The target is an IPT/TIG domain-containing protein from Streptomycetaceae, possibly a single domain of it: MSLHIDSIEPPQGEEGQQWVTLRGELDQVTTVCWGDAELSAKDWYEETYPDGHTELDVTVPAGRGTVHVVAFGGGEKSNDVEFTYV

The starting binder is a nanobody: QWQLVESGGGLVQAGGSLRLSCTASGRGADLGQMGWYRQTAGNEREWVAFIAKSGSTFYADSVKGRFTISRDNAKNTVYLQMNSLKPEDTAVYYCARYDFSGSDSDDYLYWGQGTPVTVSS

Here is the predicted structure of the unmutated complex.
């Protein structure tokens, strides 16, 4: 099972917004690259559900425009999802 | 426009070492966020390593402990030091630039031409 982001909700918001949630196969994630920002476990709340999927609740870092969000961990790199600053 | 040019590939015996280089050149040639991929015939490109702007590094399990990605921003160059090479490491190696920020929703990966690596037993 590879590292995978199924969704980012909501897919738009403002810097500092709490929360934006990454859902997917994310239990091994150690780092999220969010545009130019590099987030670590101190930057999110994590919950793994009985079916094995994980949610990462992230405070939106500084940025602008539409950026890509990609996760790393467990020797894997995820697909990307997009987030748009409003 | 700018481009990525890989070099350093070749033939090496198992247990040996190679250092690959990837240089960004042209307008706006700062490195950004960079990675290495590799590809064998008939397969998709496989992620190998990633280096963030901060210098944080991430590796696929198959290469962890043997390969080291590094960067020299003054030369706009990223490196892949490959040690303890195995025949399974035989592939065409591609460097890639990630544009995670400030871009449209287009493809965020930009590729070099590839440099072939053959590891013989």
């Amino acid at each position: 099972m590879s590292l995978h982001i199924d969704s980012i909700e909501p897919p738009q918001g403002e810097e500092g917004q709490q929360w934006v949630t990454l859902r997917g196969e994310l239990d091994q994630v150690t780092t999220v690259c969010w545009g130019d920002a590099e987030l670590s476990a101190k930057d999110w709340y994590e919950e793994t559900y009985p079916d094995g999927h994980t949610e990462l609740d992230v405070t939106v870092p500084a940025g602008r425009g539409t950026v890509h969000v990609v996760a790393f961990g467990g020797g894997e790199k995820s697909n990307d999802v997009e987030f748009t600053y409003v | 426009q700018w481009q990525l040019v890989e070099s350093g590939g070749g033939l090496v015996q198992a247990g040996g070492s190679l250092r690959l280089s990837c240089t960004a050149s042209g307008r706006g040639a700062d490195l950004g966020q960079m990675g290495w991929y590799r590809q064998t015939a008939g397969n998709e490109r496989e992620w190998v390593a990633f280096i963030a702007k901060s210098g944080s590094t991430f590796y696929a399990d198959s290469v962890k402990g043997r390969f080291t990605i590094s960067r020299d921003n003054a030369k706009n160059t990223v490196y892949l030091q490959m040690n303890s090479l195995k025949p399974e490491d035989t592939a065409v190696y591609y460097c890639a630039r990630y544009d995670f920020s400030g871009s449209d929703s287009d493809d965020y990966l930009y590729w070099g031409q590839g440099t072939p690596v053959t590891v013989s037993s």

Residues are numbered sequentially along each chain, not by an antibody scheme. All structures and binding effects are computed rather than measured, and may be mistaken.

The site spans several target strands and their adjoining loops. Target Thr31, Cys33, His68, Val70 and Phe72 offer a packing surface, covered by the binder's Phe50 and Phe58 in CDR2 and Phe100 and Tyr108 in CDR3. The acidic target residues Asp36 and Glu38 meet polar binder side chains, while framework Tyr37 and Trp47 lie against the target loop bearing Lys77. The starting design is the first running best.

The candidate combining Q33T in CDR1 and A52Y in CDR2 looks, in prediction, like a far worse binder than the running best. Binder Gln33 originally hydrogen-bonds to the backbone of target Gly35, and Ala52 grazes target Glu38. The variant cannot be placed reliably, so its contacts are unknown, and neither edit can be blamed alone.

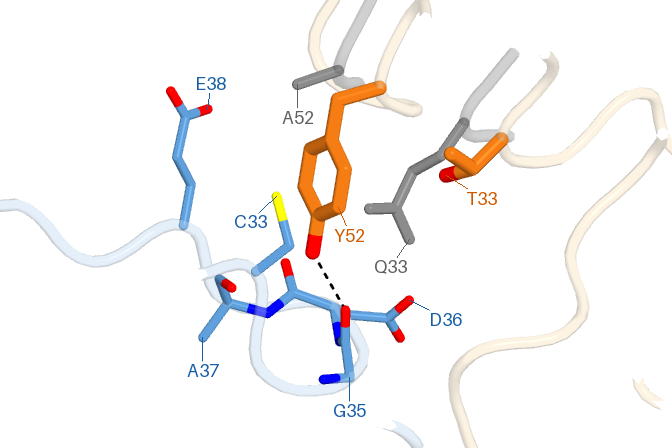
Q33T and A52Y near target Cys33, Gly35 and Glu38, with old side chains gray, new ones orange and target residues blue. In every panel, a dashed line is a polar contact in that particular model; the text goes by what most predictions agree on, which may be fewer bonds.

Together, A52D in CDR2 and S105L in CDR3 sharply lower predicted affinity. Binder Ala52 starts at the fringe of target Glu38, and Ser105 at the fringe of target His68 and Glu82. An aspartate might repel Glu38, but the paired edits and an uncertain binding geometry leave the cause open.

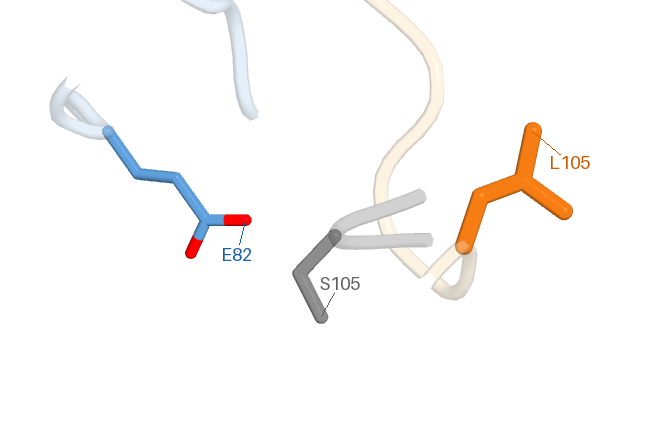
S105L beside target Glu82, with the variant overlaid on the earlier design's pose.

In the A52R candidate, modelled binding is weaker than in the running best. Arginine could in principle pair with target Glu38, which alanine only brushes, yet no dependable arrangement emerges. A plausible inference is that this position lacks room for a long side chain.

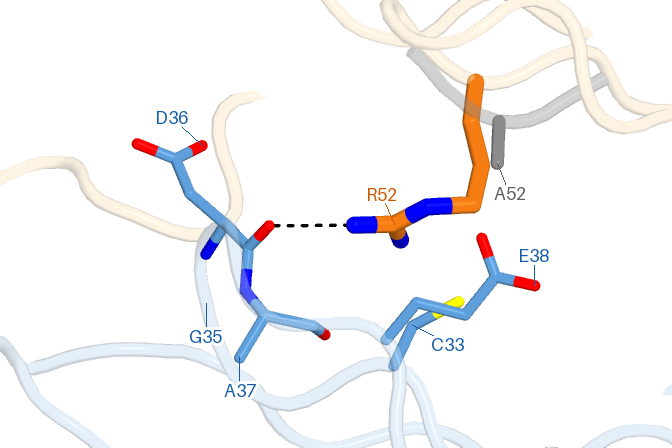
A52R near target Cys33, Asp36 and Glu38.

The S101R candidate is predicted to bind worse than the running best. The edit removes a CDR3 serine that hydrogen-bonds to target Asp36. Arginine's bulk may outweigh its complementary charge, although its placement is too uncertain to tell.

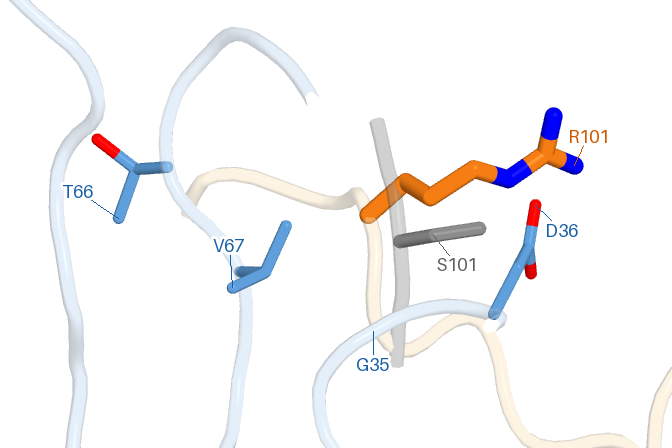
S101R near target Gly35, Asp36, Thr66 and Val67.

The S103D candidate looks like neither a better nor a worse binder in the model, and is not kept. In CDR3, Ser103 skims target Thr66, and aspartate skims both Gly65 and Thr66. The position seems too peripheral for the added charge to matter.

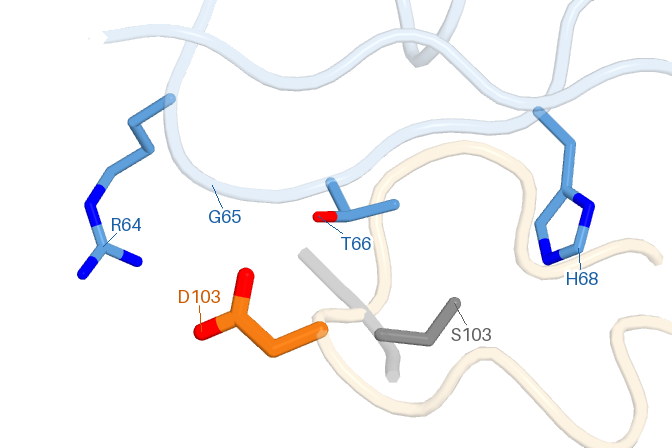
S103D near target Arg64, Gly65 and Thr66.

The CDR3 pair S101V and G102Y leaves predicted affinity about unchanged, and is not carried forward. Binder position 101 trades its hydrogen bond to target Asp36 for packing against Gly35, while tyrosine at 102, like glycine, hardly reaches target Thr66. Binder Tyr108 also gains contact with target Val70. These changes may offset one another, or each may count for little.

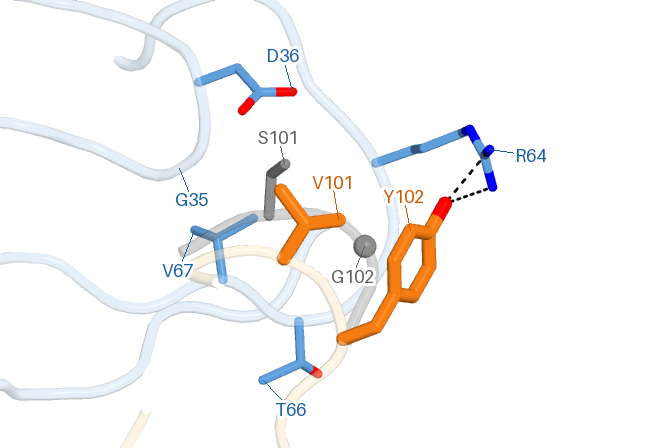
S101V and G102Y near target Gly35, Asp36 and Thr66.

In the S101D candidate, computed binding is about as strong as in the running best, which stays in place. The serine's hydrogen bond to target Asp36 gives way to a negative charge near that same acid. This would ordinarily be unfavorable, so the result suggests that the hydrogen bond contributes little and the repulsion is mild.

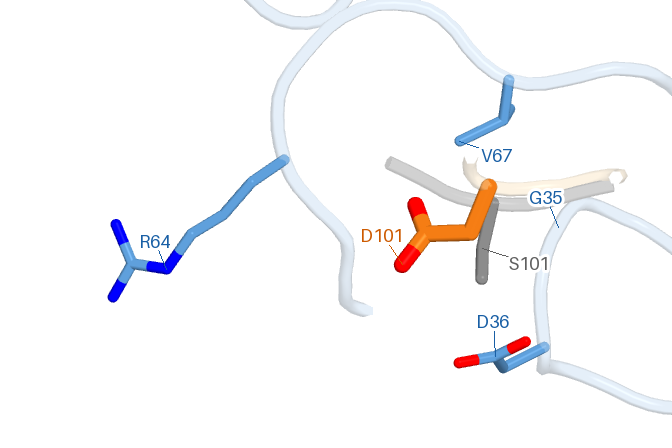
S101D near target Gly35, Asp36 and Arg64.

Set against the running best, the Q33F candidate is predicted to bind better. This CDR1 position gives up its hydrogen bond to the backbone of target Gly35 and lays a ring against target Cys33 and Asp36. Binder Trp47 also gains contact with target Gly75. Covering this patch appears to be worth more than the polar bond, and Q33F enters the running best.

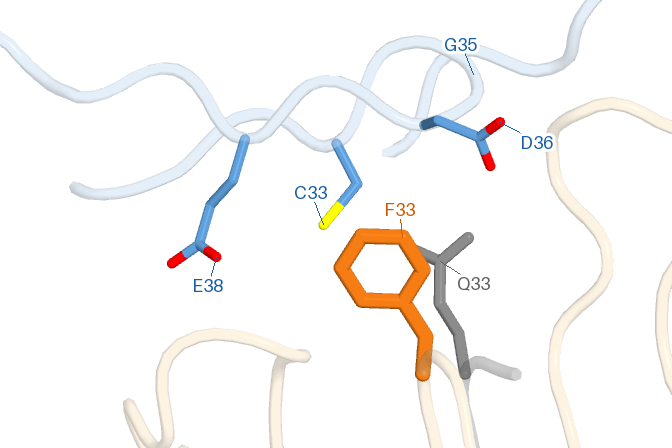
Q33F near target Cys33, Gly35, Asp36 and Glu38.

The S56R candidate looks equivalent to the running best in predicted binding, and serine stays. With Phe33 in the binder, Ser56 of CDR2 makes only marginal contact with target Glu38. Arginine instead hydrogen-bonds to target Thr31, a gain perhaps cancelled by the cost of ordering a flexible side chain.

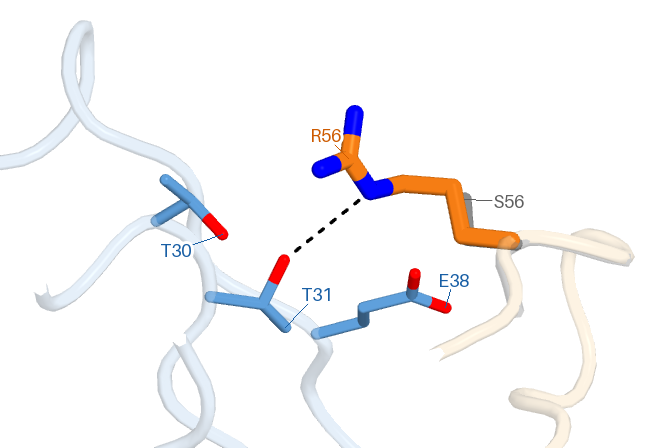
S56R near target Thr30, Thr31 and Glu38.

The Y108F edit lowers the binder's expected affinity. Both rings at this CDR3 position rest on target His68 and Asp80, so the packing does not explain the loss. The only chemical difference is the hydroxyl, which may suit the polar surroundings of target Lys77 and Asp80.

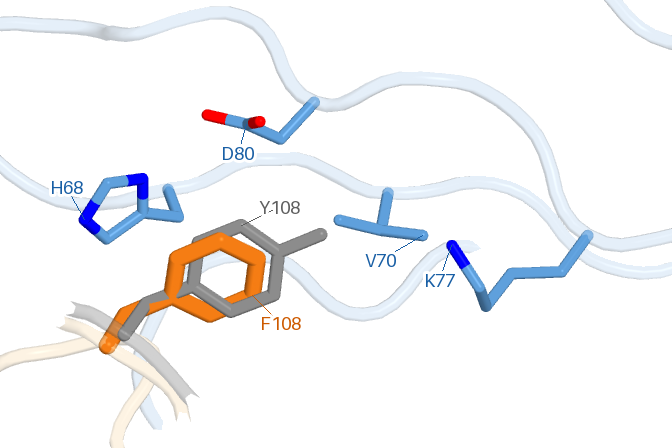
Y108F near target His68, Val70, Lys77 and Asp80.

In the S54D candidate, the modelled association is weaker than in the running best. Ser54 of CDR2 hydrogen-bonds to target Glu38, whereas aspartate makes a backbone hydrogen bond and presses a like charge against it. Binder Phe33 and Lys53 gain contacts with Glu38 too, but these apparently cannot make up for the repulsion and the lost hydroxyl.

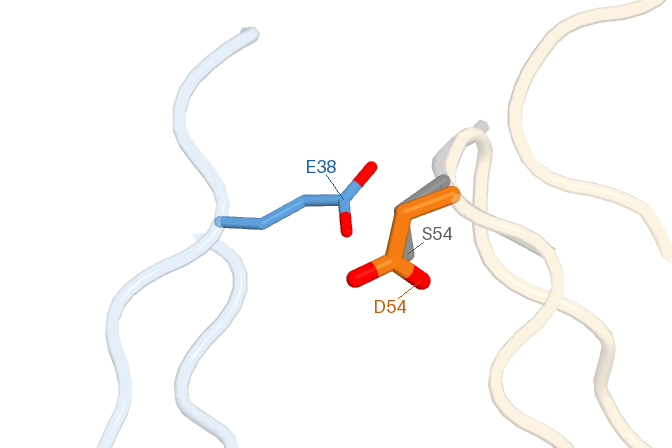
S54D beside target Glu38.

Compared with the running best, the S54H candidate has worse predicted binding. Histidine scarcely meets target Glu38, and the serine's hydrogen bond disappears. With both an acid and a larger polar ring falling short, a small hydrogen-bond donor seems to suit binder position 54.

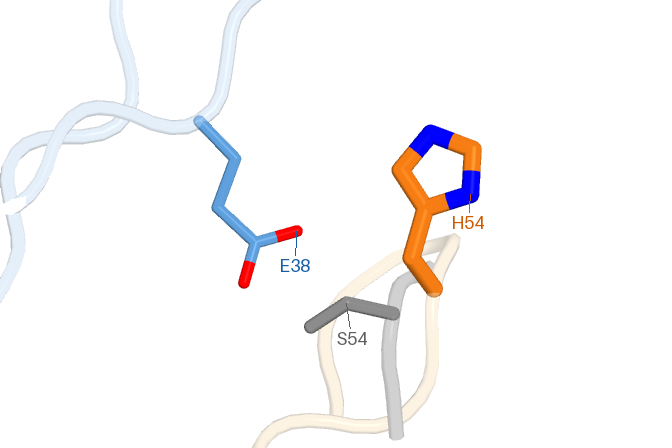
S54H beside target Glu38.

The D99T candidate looks like a worse binder than the running best in the model. Either residue at this CDR3 position has only glancing contact with target His68, so the interface offers no explanation. The aspartate may help to shape the binder's own loop.

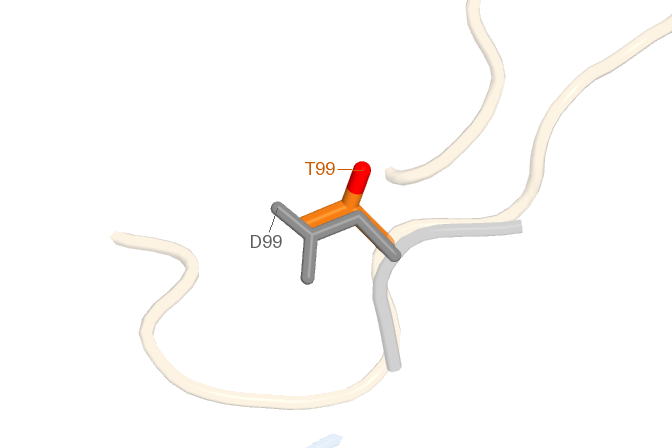
D99T, with no target residue close enough to be drawn.

The F33H edit reduces computed affinity. Where binder Phe33 lies against target Cys33 and Asp36, histidine merely brushes Gly35 and Asp36, and binder Trp47 loses its contact with target Gly75. The smaller, more polar ring probably covers this patch less well.

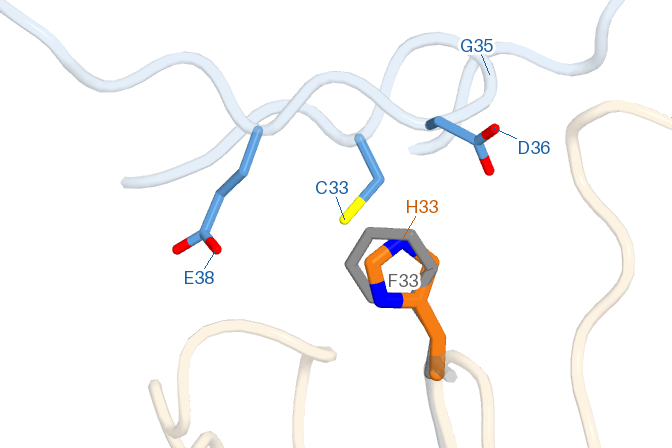
F33H near target Cys33, Gly35, Asp36 and Glu38.

In the S56T candidate, predicted binding is stronger than in the running best. Threonine turns serine's marginal contact with target Glu38 into a hydrogen bond, and binder Phe58 gains packing against target Gly73. The branched side chain may hold its hydroxyl in a more useful orientation. S56T joins Q33F in the running best.

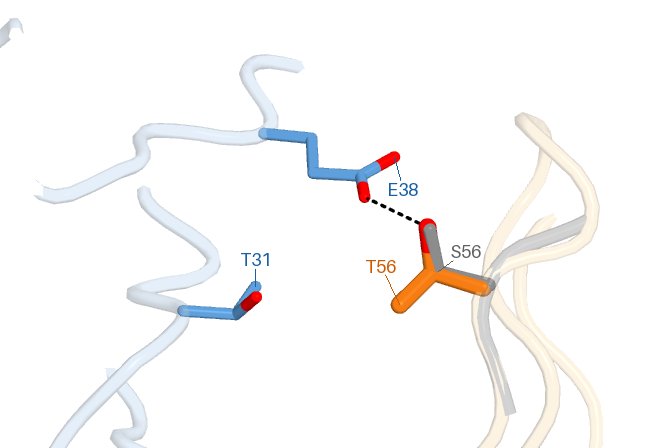
S56T near target Thr31 and Glu38.

The candidate carrying F58H in CDR2 and F100L in CDR3 is predicted to bind far better than the running best. Binder His58 retains packing against target Thr31 and Phe72, loses Gly73 and adds a hydrogen bond to Thr31. Binder Leu100 gives up target Val70 but still covers Cys33, Gly35 and His68, keeping the backbone-to-backbone hydrogen bond with His68. Elsewhere, binder Phe33 reaches target Glu38 and binder Tyr98 reaches target Phe72, although binder Asp106 approaches the like charge of target Glu82. The smaller side chains may let the surfaces settle together, but their separate contributions are unresolved. Both edits are carried forward.

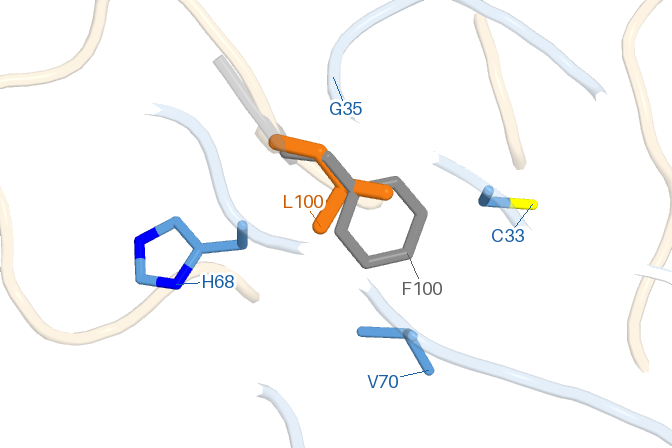
F100L near target Cys33, Gly35, His68 and Val70.

The candidate with F33Q and H58L looks, in prediction, like a worse binder than the running best. Binder Gln33 recovers its hydrogen bond to the backbone of target Gly35 at the expense of packing against Cys33, Asp36 and Glu38. Binder Leu58 still meets target Thr31 and Phe72, but its side chain cannot hydrogen-bond. Binder Trp47 and Tyr98 also lose target Gly75 and Phe72, respectively. The result agrees with the earlier preference for Phe33, without isolating the effect of H58L.

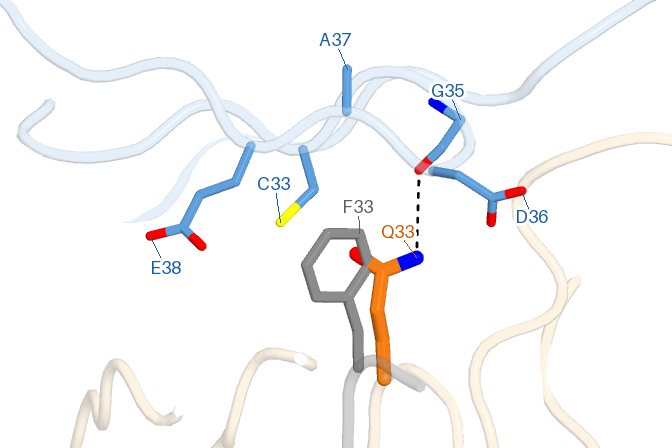
F33Q near target Cys33, Gly35, Asp36 and Glu38.

The L100Y edit greatly lowers predicted affinity. Tyrosine keeps leucine's contacts with target Cys33, Gly35 and His68, including the backbone hydrogen bond, and adds Val70, so the contacts alone do not account for the drop. A larger ring may fit poorly here, or its hydroxyl may be buried without a partner.

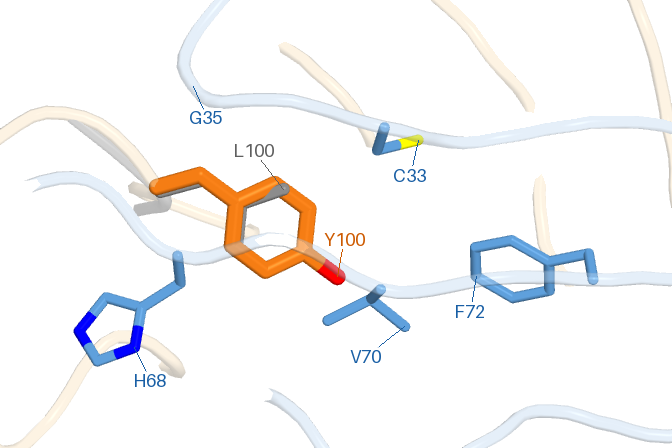
L100Y near target Cys33, His68, Val70 and Phe72.

In the A52L candidate, modelled binding is far weaker than in the running best. Leucine packs against target Cys33 and Glu38, where alanine only grazes the latter, but its neighbors pay for this. Binder Phe33, Phe50 and His58 lose their packing against target Glu38, Cys33 and Thr31, respectively. Crowding is the likely cause, and it would fit every larger residue tried at position 52.

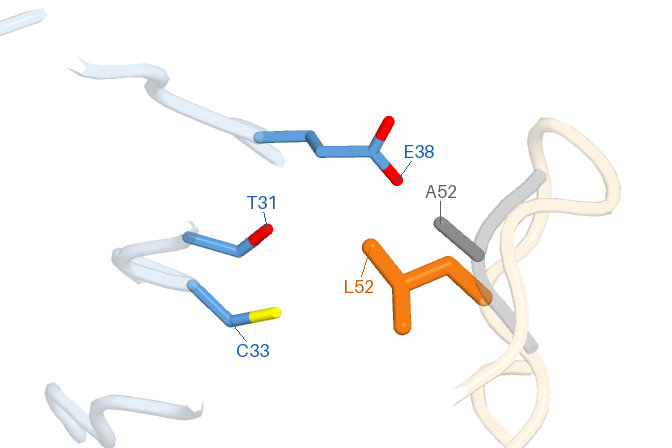
A52L near target Thr31, Cys33 and Glu38.

The best design overall carries Q33F, S56T, F58H and F100L. Its interface is modelled with confidence, and it is predicted to bind far better than the start. Its sequence is: QWQLVESGGGLVQAGGSLRLSCTASGRGADLGFMGWYRQTAGNEREWVAFIAKSGTTHYADSVKGRFTISRDNAKNTVYLQMNSLKPEDTAVYYCARYDLSGSDSDDYLYWGQGTPVTVSS

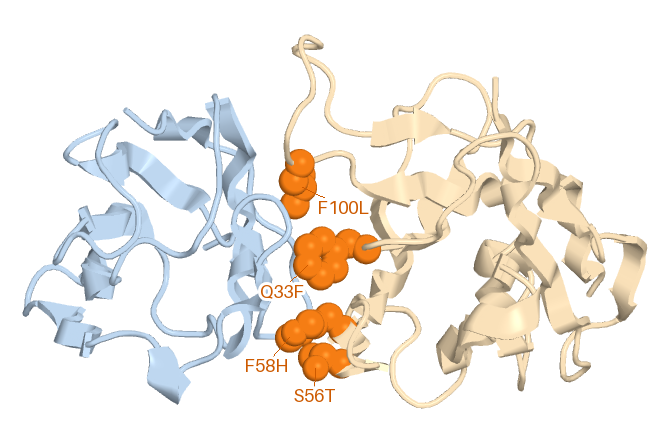
The whole final complex, with the target pale blue, the binder pale orange and side chains that differ from the start as orange spheres.

Against this target, the predictions favor closely fitted nonpolar packing flanked by compact hydrogen-bonding groups. Around target Cys33, they favor phenylalanine at binder position 33 and leucine at 100, alongside the unvaried Phe50. Target Glu38 is best served by the small hydroxyl side chains of binder Ser54 and Thr56. Binder His58, favored together with Leu100, combines packing with a hydrogen bond to target Thr31. The binder's Trp47 and Tyr98, also unvaried, cover target Phe72 and Lys77, while Tyr108, which hydrogen-bonds to target Lys77 in the final model, is preferred over phenylalanine. Binder Ala52 and Asp99 are worth keeping despite their scant contacts.

The predictions disfavor added bulk at binder position 52, histidine at 33, aspartate or histidine at 54, tyrosine at 100 and arginine at 101. Although the site is acidic, none of the added arginines improves predicted binding, which suggests that fit matters more here than opposite charge.